A binder for this site on ribosome-binding factor A from Thermodesulfobacteriota faces a mixed chemical problem. The surface spans helices, strands and loops, with acidic and basic side chains lying among hydrophobic ones. Covering the hydrophobic groups is favorable, but any charge or backbone amide that loses its water in the process needs a new partner.

The target sequence is: MGIGYKRTVRVGDLILREISQMIIKGEIKDPRVSSVVLTGIKVTDDLSLARVYFTVMSDGIGKEEALIGLQSATGFIKRELWKRLGIKRIPDLRFEFDTVLEEGYRIDELIKGIKVE

The starting binder, a nanobody of 125 residues, is: EVQLVESGGRLVRTGGSLRLSCAASGEPFSLFVVGWFRQAPGKEREVVAAILLIVGLTWYADSVKGRFTISRDNAKNTVYLQMNSLKPEDTAVYYCARHGYGGFGSLEASDYAYWGQGTQVTVSS

All structures and binding outcomes here come from computation, and none is measured. Numbering runs sequentially along each chain, and residues belong to the binder unless marked as the target's. Each round mutates the template, meaning the best design so far, within its binding loops CDR1, CDR2 and CDR3.

## Round 1: position 105

G to S at position 105, in CDR3, gives a variant predicted to bind about the same as the template. Serine adds a hydroxyl and restricts the backbone, but neither design has a reliable placement on the target, so no partner can be assigned to it. The starting design remains the template.

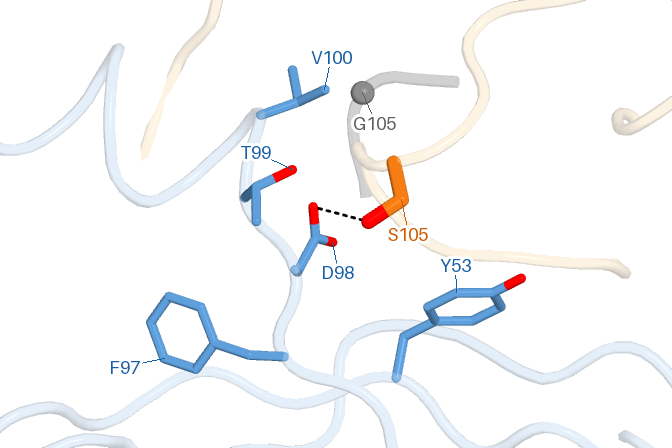
G to S at position 105 near target Y53, D98 and V100, with the old binder laid onto the new pose, the old residue gray, the new orange and the target's blue. Each close-up shows one of several predicted models, with close polar atoms joined by dashes; only those that persist from model to model count as bonds in the text.

## Round 2: positions 101, 102, 110 and 113

Our model suggests that combining Y to W at position 101, G to A at 102, S to A at 110 and A to D at 113 hinders recognition of the target. Together they change bulk, flexibility and charge in CDR3. No dependable complex shows which change matters, and all are dropped.

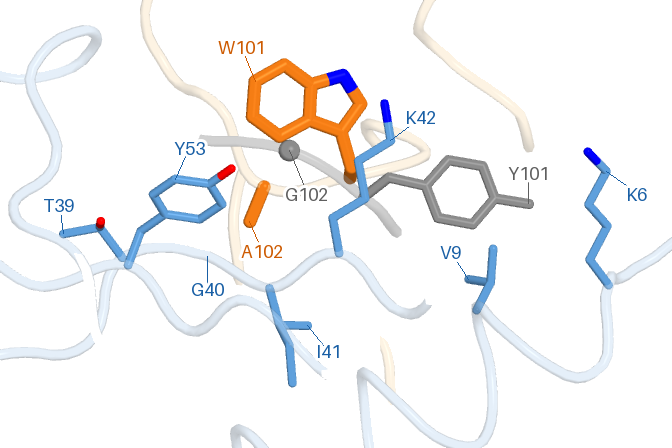
Y to W at position 101 and G to A at 102, with target V9, I41 and K42.

## Round 3: position 32

With F to R at position 32, the variant looks like a worse binder than the template in the prediction. An aromatic ring in CDR1 becomes a flexible cation. Losing hydrophobic surface may be the cost, though both poses are uncertain. F32 stays.

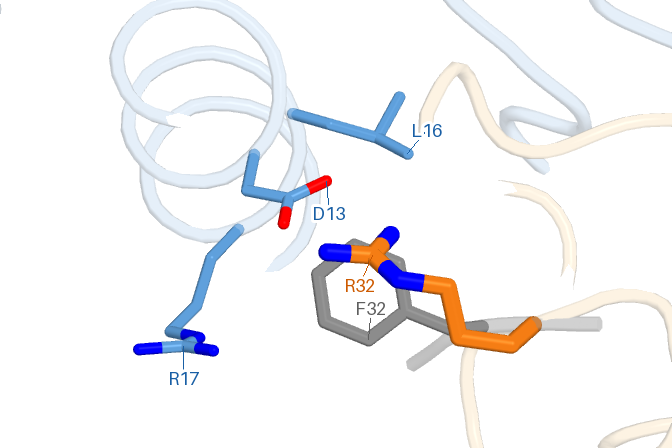
F to R at position 32, with target D13, L16 and R17.

## Round 4: position 101

Against the target, Y to I at position 101 is predicted to perform worse than the template. Isoleucine keeps hydrophobic character in CDR3 but lacks the flat ring and hydroxyl. Either could matter, and without a settled pose we cannot tell. Y101 stays.

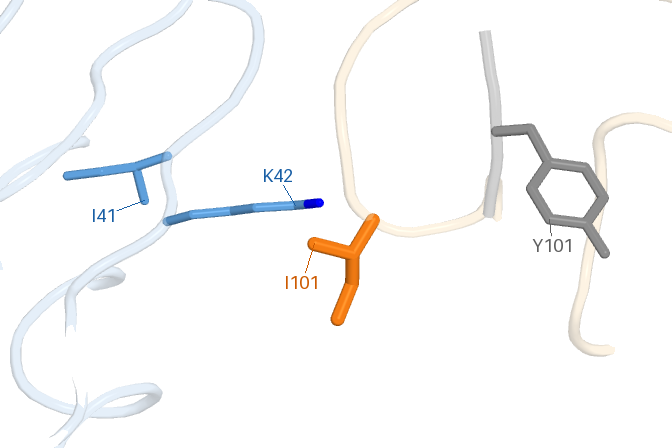
Y to I at position 101 near target I41 and K42, with the old binder laid onto the new pose.

## Round 5: position 52

Binding is computed for L to Y at position 52, and the mutation hurts. This CDR2 position may prefer a smaller, purely aliphatic side chain, although there are no trustworthy contacts to check that against. The template keeps L52.

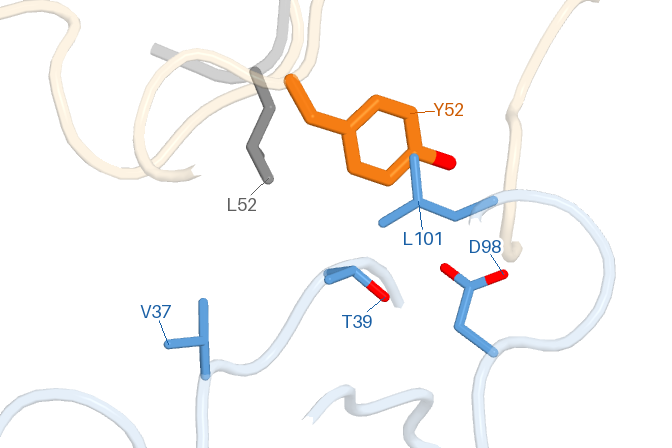
L to Y at position 52, with target V37, T39 and D98.

## Round 6: position 102

G to K at position 102 seems to hurt predicted binding. A long, charged side chain now sits where CDR3 had none. Size or charge could be the obstacle, but the binder's placement is unresolved. Glycine is retained.

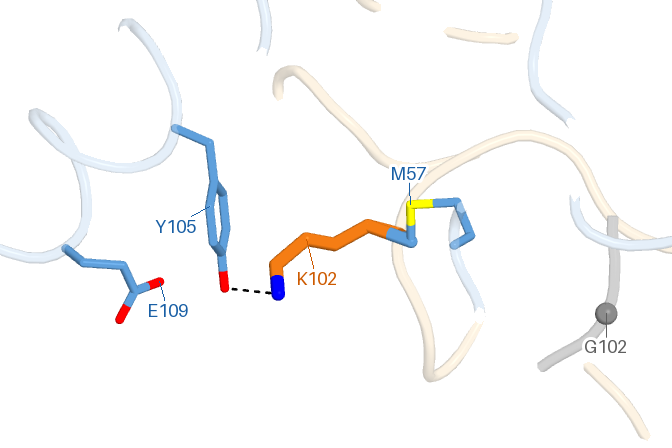
G to K at position 102 near target M57, Y105 and E109, with the old binder laid onto the new pose.

## Round 7: positions 28, 100, 102 and 111

Now take P to W at position 28, G to V at 100, G to W at 102 and D to E at 111: the variant is expected to bind more weakly than the template. CDR1 gains a large ring and CDR3 trades two glycines for bulky residues. Crowding is plausible, but no firm pose supports it, and the set is discarded.

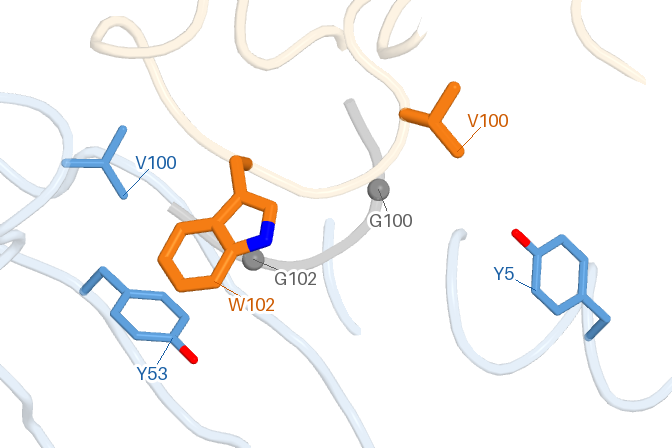
G to W at position 102 and G to V at 100, with target Y5, Y53 and V100.

## Round 8: positions 27, 28, 102 and 114

Our model suggests that E to Y at position 27, P to W at 28, G to Q at 102 and Y to H at 114 together hinder recognition. CDR1 becomes more aromatic and less acidic, while CDR3 becomes more polar. The complex is too uncertain to explain the loss, and the template stands.

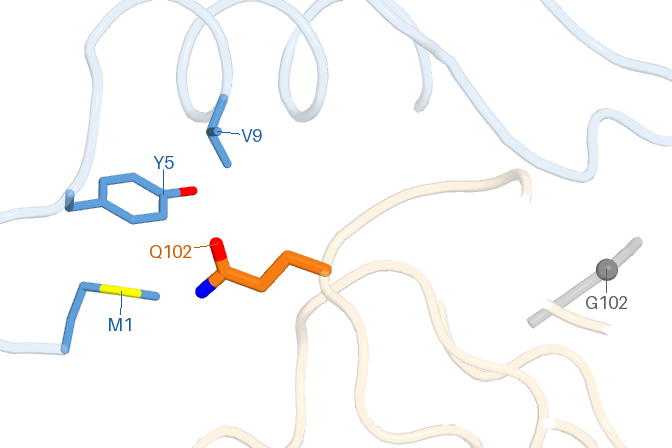
G to Q at position 102 near target M1, Y5 and V9, with the old binder laid onto the new pose.

## Round 9: position 99

With H to L at position 99, the modelled variant looks like a far better binder than the template. The nanobody now takes a well-defined position on the target. Yet L99, in CDR3, only grazes target T39, so direct contact does not explain so large a gain.

One inference is that replacing a polar imidazole with a hydrophobic side chain helps CDR3 settle into a shape that fits the site. A residue can matter by positioning its neighbors. This variant becomes the template.

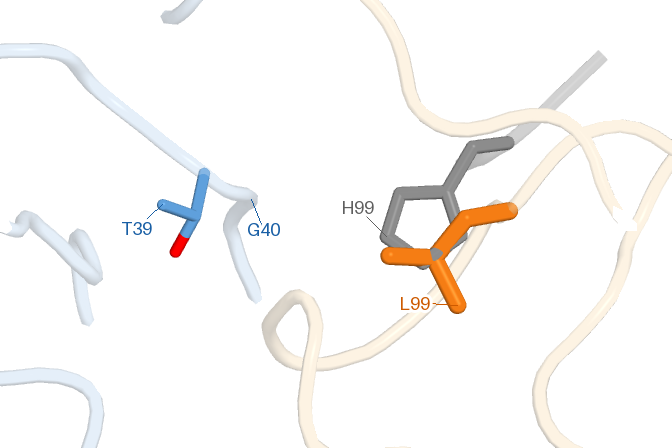
H to L at position 99, with target T39 and G40.

## Round 10: position 113

Against the target, A to W at position 113 is predicted to perform far worse than the template. The methyl group of A113, in CDR3, rests against target V9 on a helix. With tryptophan, the binder loses its defined placement. Both residues are hydrophobic, so the likely trouble is fitting an indole into a space suited to a methyl. A113 stays.

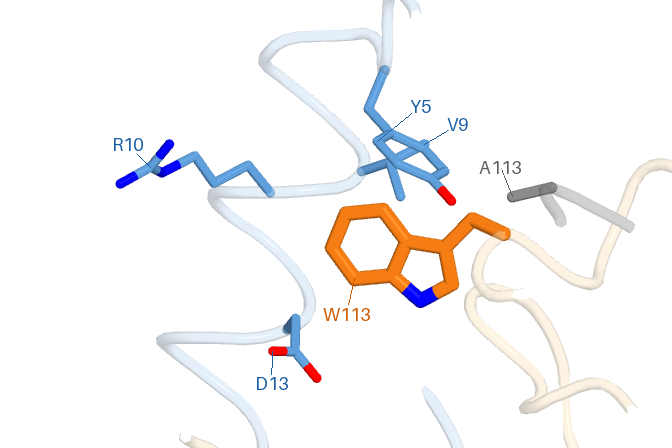
A to W at position 113, with target Y5, V9, R10 and D13.

## Round 11: position 28

Binding is computed for P to D at position 28, and the mutation helps. In CDR1, proline only brushes target R17, whereas aspartate lies against that arginine and forms a salt bridge with it. An unfavorable approach between binder E27 and target D13, both negative, also disappears. Better charge matching along this helical surface probably accounts for the gain, and D28 joins the template.

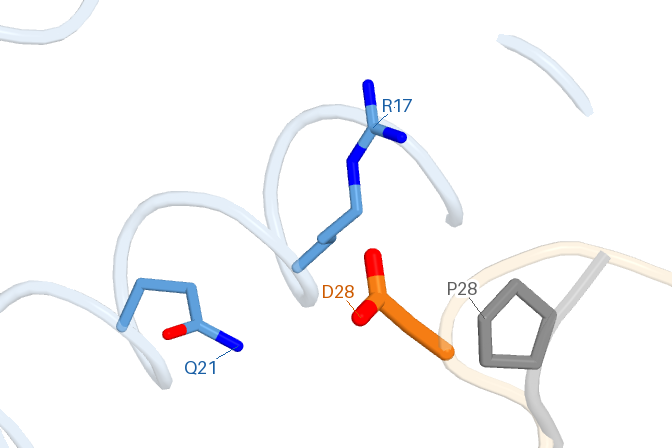
P to D at position 28, with target R17 and Q21.

## Round 12: position 113

A to D at position 113 seems to hurt predicted binding severely. Alanine sits against target V9, while the aspartate variant has no credible pose. A carboxylate beside valine would give up water without gaining a partner. Taken with the tryptophan result, this suggests a need for something both small and nonpolar. The template keeps alanine.

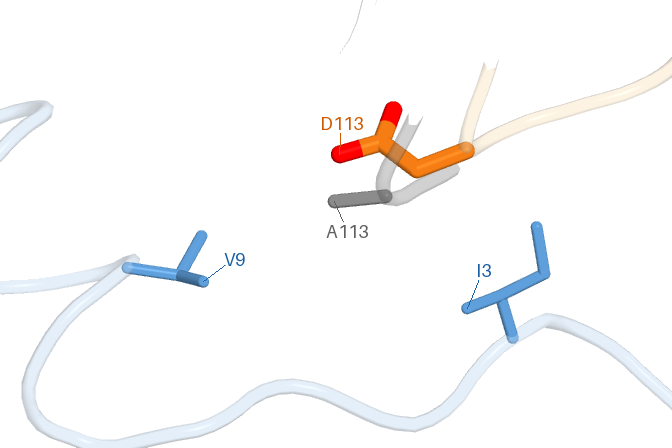
A to D at position 113, with target I3 and V9.

## Round 13: positions 59, 105, 107 and 114

Next, compare W to F at position 59, G to S at 105, L to R at 107 and Y to I at 114 with the template: the variant is predicted to bind more tightly. G105 only skims target D98 and V100, but S105 hydrogen bonds to target D98 through both backbone and side chain. A small hydroxyl suits this acidic loop residue.

Positions 59 in CDR2 and 107 in CDR3 make no lasting target contact before or after. Y114 packs against target Y5 and V9 and hydrogen bonds to target D13, and I114 gives all of that up.

The pose also shifts. D28 exchanges its packing and salt bridge with target R17 for a backbone hydrogen bond to it. F32 gains packing against target R17 and Y101 against target K42, while V55 leaves target M57.

No single mutation can take the credit. Serine alone made no clear difference in round 1, although on a different template. All four mutations are carried forward.

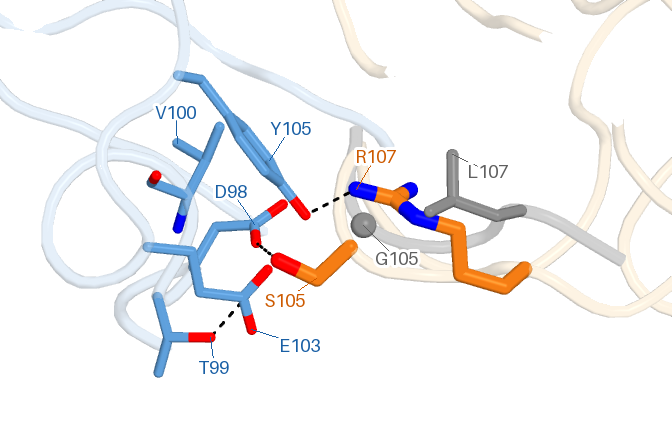
G to S at position 105 and L to R at 107, with target D98, V100, E103 and Y105.

## Round 14: positions 31, 57, 59 and 105

Our model suggests that L to I at position 31, L to D at 57, F to N at 59 and S to K at 105 greatly hinder recognition. In the template, L31 in CDR1 lies against target R17 and S20, L57 in CDR2 meets target Y105 and I107, and S105 bonds to target D98. F59 has no persistent partner.

The variant cannot be placed reliably. Putting a charge against hydrophobic residues, removing the hydroxyl and altering the branching at 31 could each contribute, but their effects cannot be separated. None is kept.

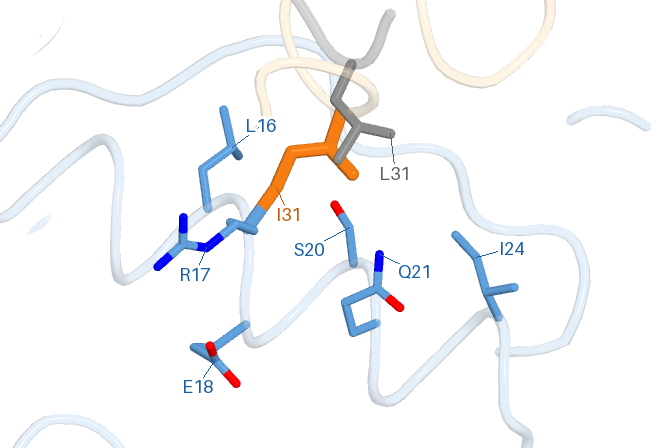
L to I at position 31, with target L16, R17, S20 and I24.

## Round 15: position 104

With F to M at position 104, the modelled variant looks like a far worse binder than the template. F104, in CDR3, packs against target T39 while its backbone hydrogen bonds to target T39 and D98. Methionine has the same backbone groups, yet no clear pose survives. The rigid ring may hold those groups in place better than a flexible chain does. F104 stays.

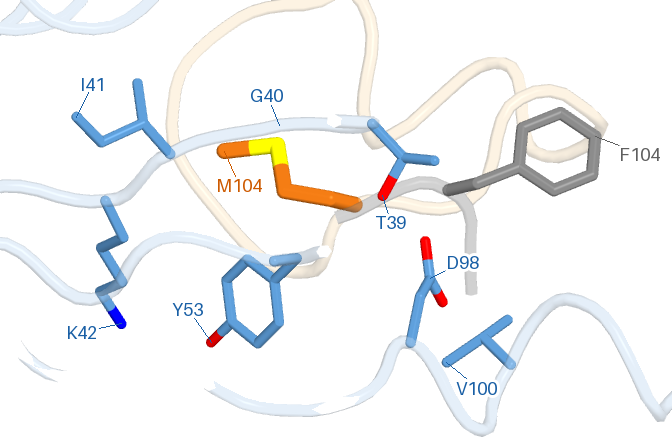
F to M at position 104, with target T39, Y53 and D98.

## Round 16: position 102

Against the target, G to A at position 102 is predicted to perform on par with the template. Either residue makes a backbone-to-backbone hydrogen bond with target I41, in a strand. The pose shifts and F104 gains such a bond with target T39, without a clear benefit. A methyl seems tolerable here, perhaps because the contact uses the main chain. The template is unchanged.

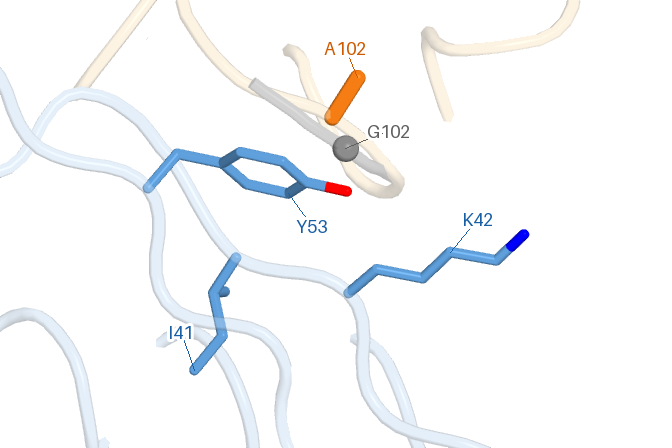
G to A at position 102, with target I41, K42 and Y53.

## What the target wants

The best design is the round 13 variant, predicted to bind far better than the start. It carries D28, F59, L99, S105, R107 and I114.

Its sequence is: EVQLVESGGRLVRTGGSLRLSCAASGEDFSLFVVGWFRQAPGKEREVVAAILLIVGLTFYADSVKGRFTISRDNAKNTVYLQMNSLKPEDTAVYYCARLGYGGFSSREASDYAIWGQGTQVTVSS

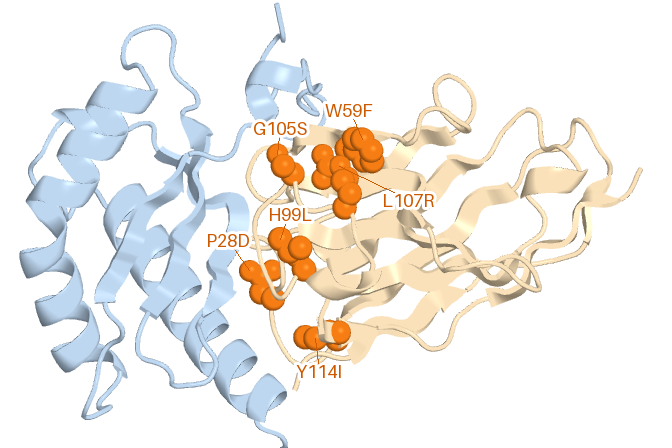
The whole final complex, with the target pale blue, the binder pale orange and side chains that differ from the start as orange spheres.

The predictions favor a CDR3 that meets the target's strands through its backbone, at positions 102 and 104. They prefer glycine or alanine at 102, phenylalanine at 104, and leucine over histidine at 99, despite its slight contact. Y101 covers target V9 and K42, the small A113 also meets target V9, and S105 offers a hydroxyl to target D98.

Along the helices, the favored design pairs charges, with E27 bridging to target R17 and R98 to target D13. Aspartate is preferred to proline at 28, and L31 and F32 pack around target R17. CDR2 supplies aliphatic surface: L52 meets target T39, I54 target I24, V55 target V37, and L57 target Y105 and I107. Several of these roles rest on the modelled structure alone.

The predictions most strongly disfavor tryptophan or aspartate at 113 and methionine at 104. They also argue against arginine at 32, tyrosine at 52, isoleucine at 101 and lysine at 102. Overall, they favor charges where an opposite charge waits, and hydrophobic side chains matched to their sites in both size and shape.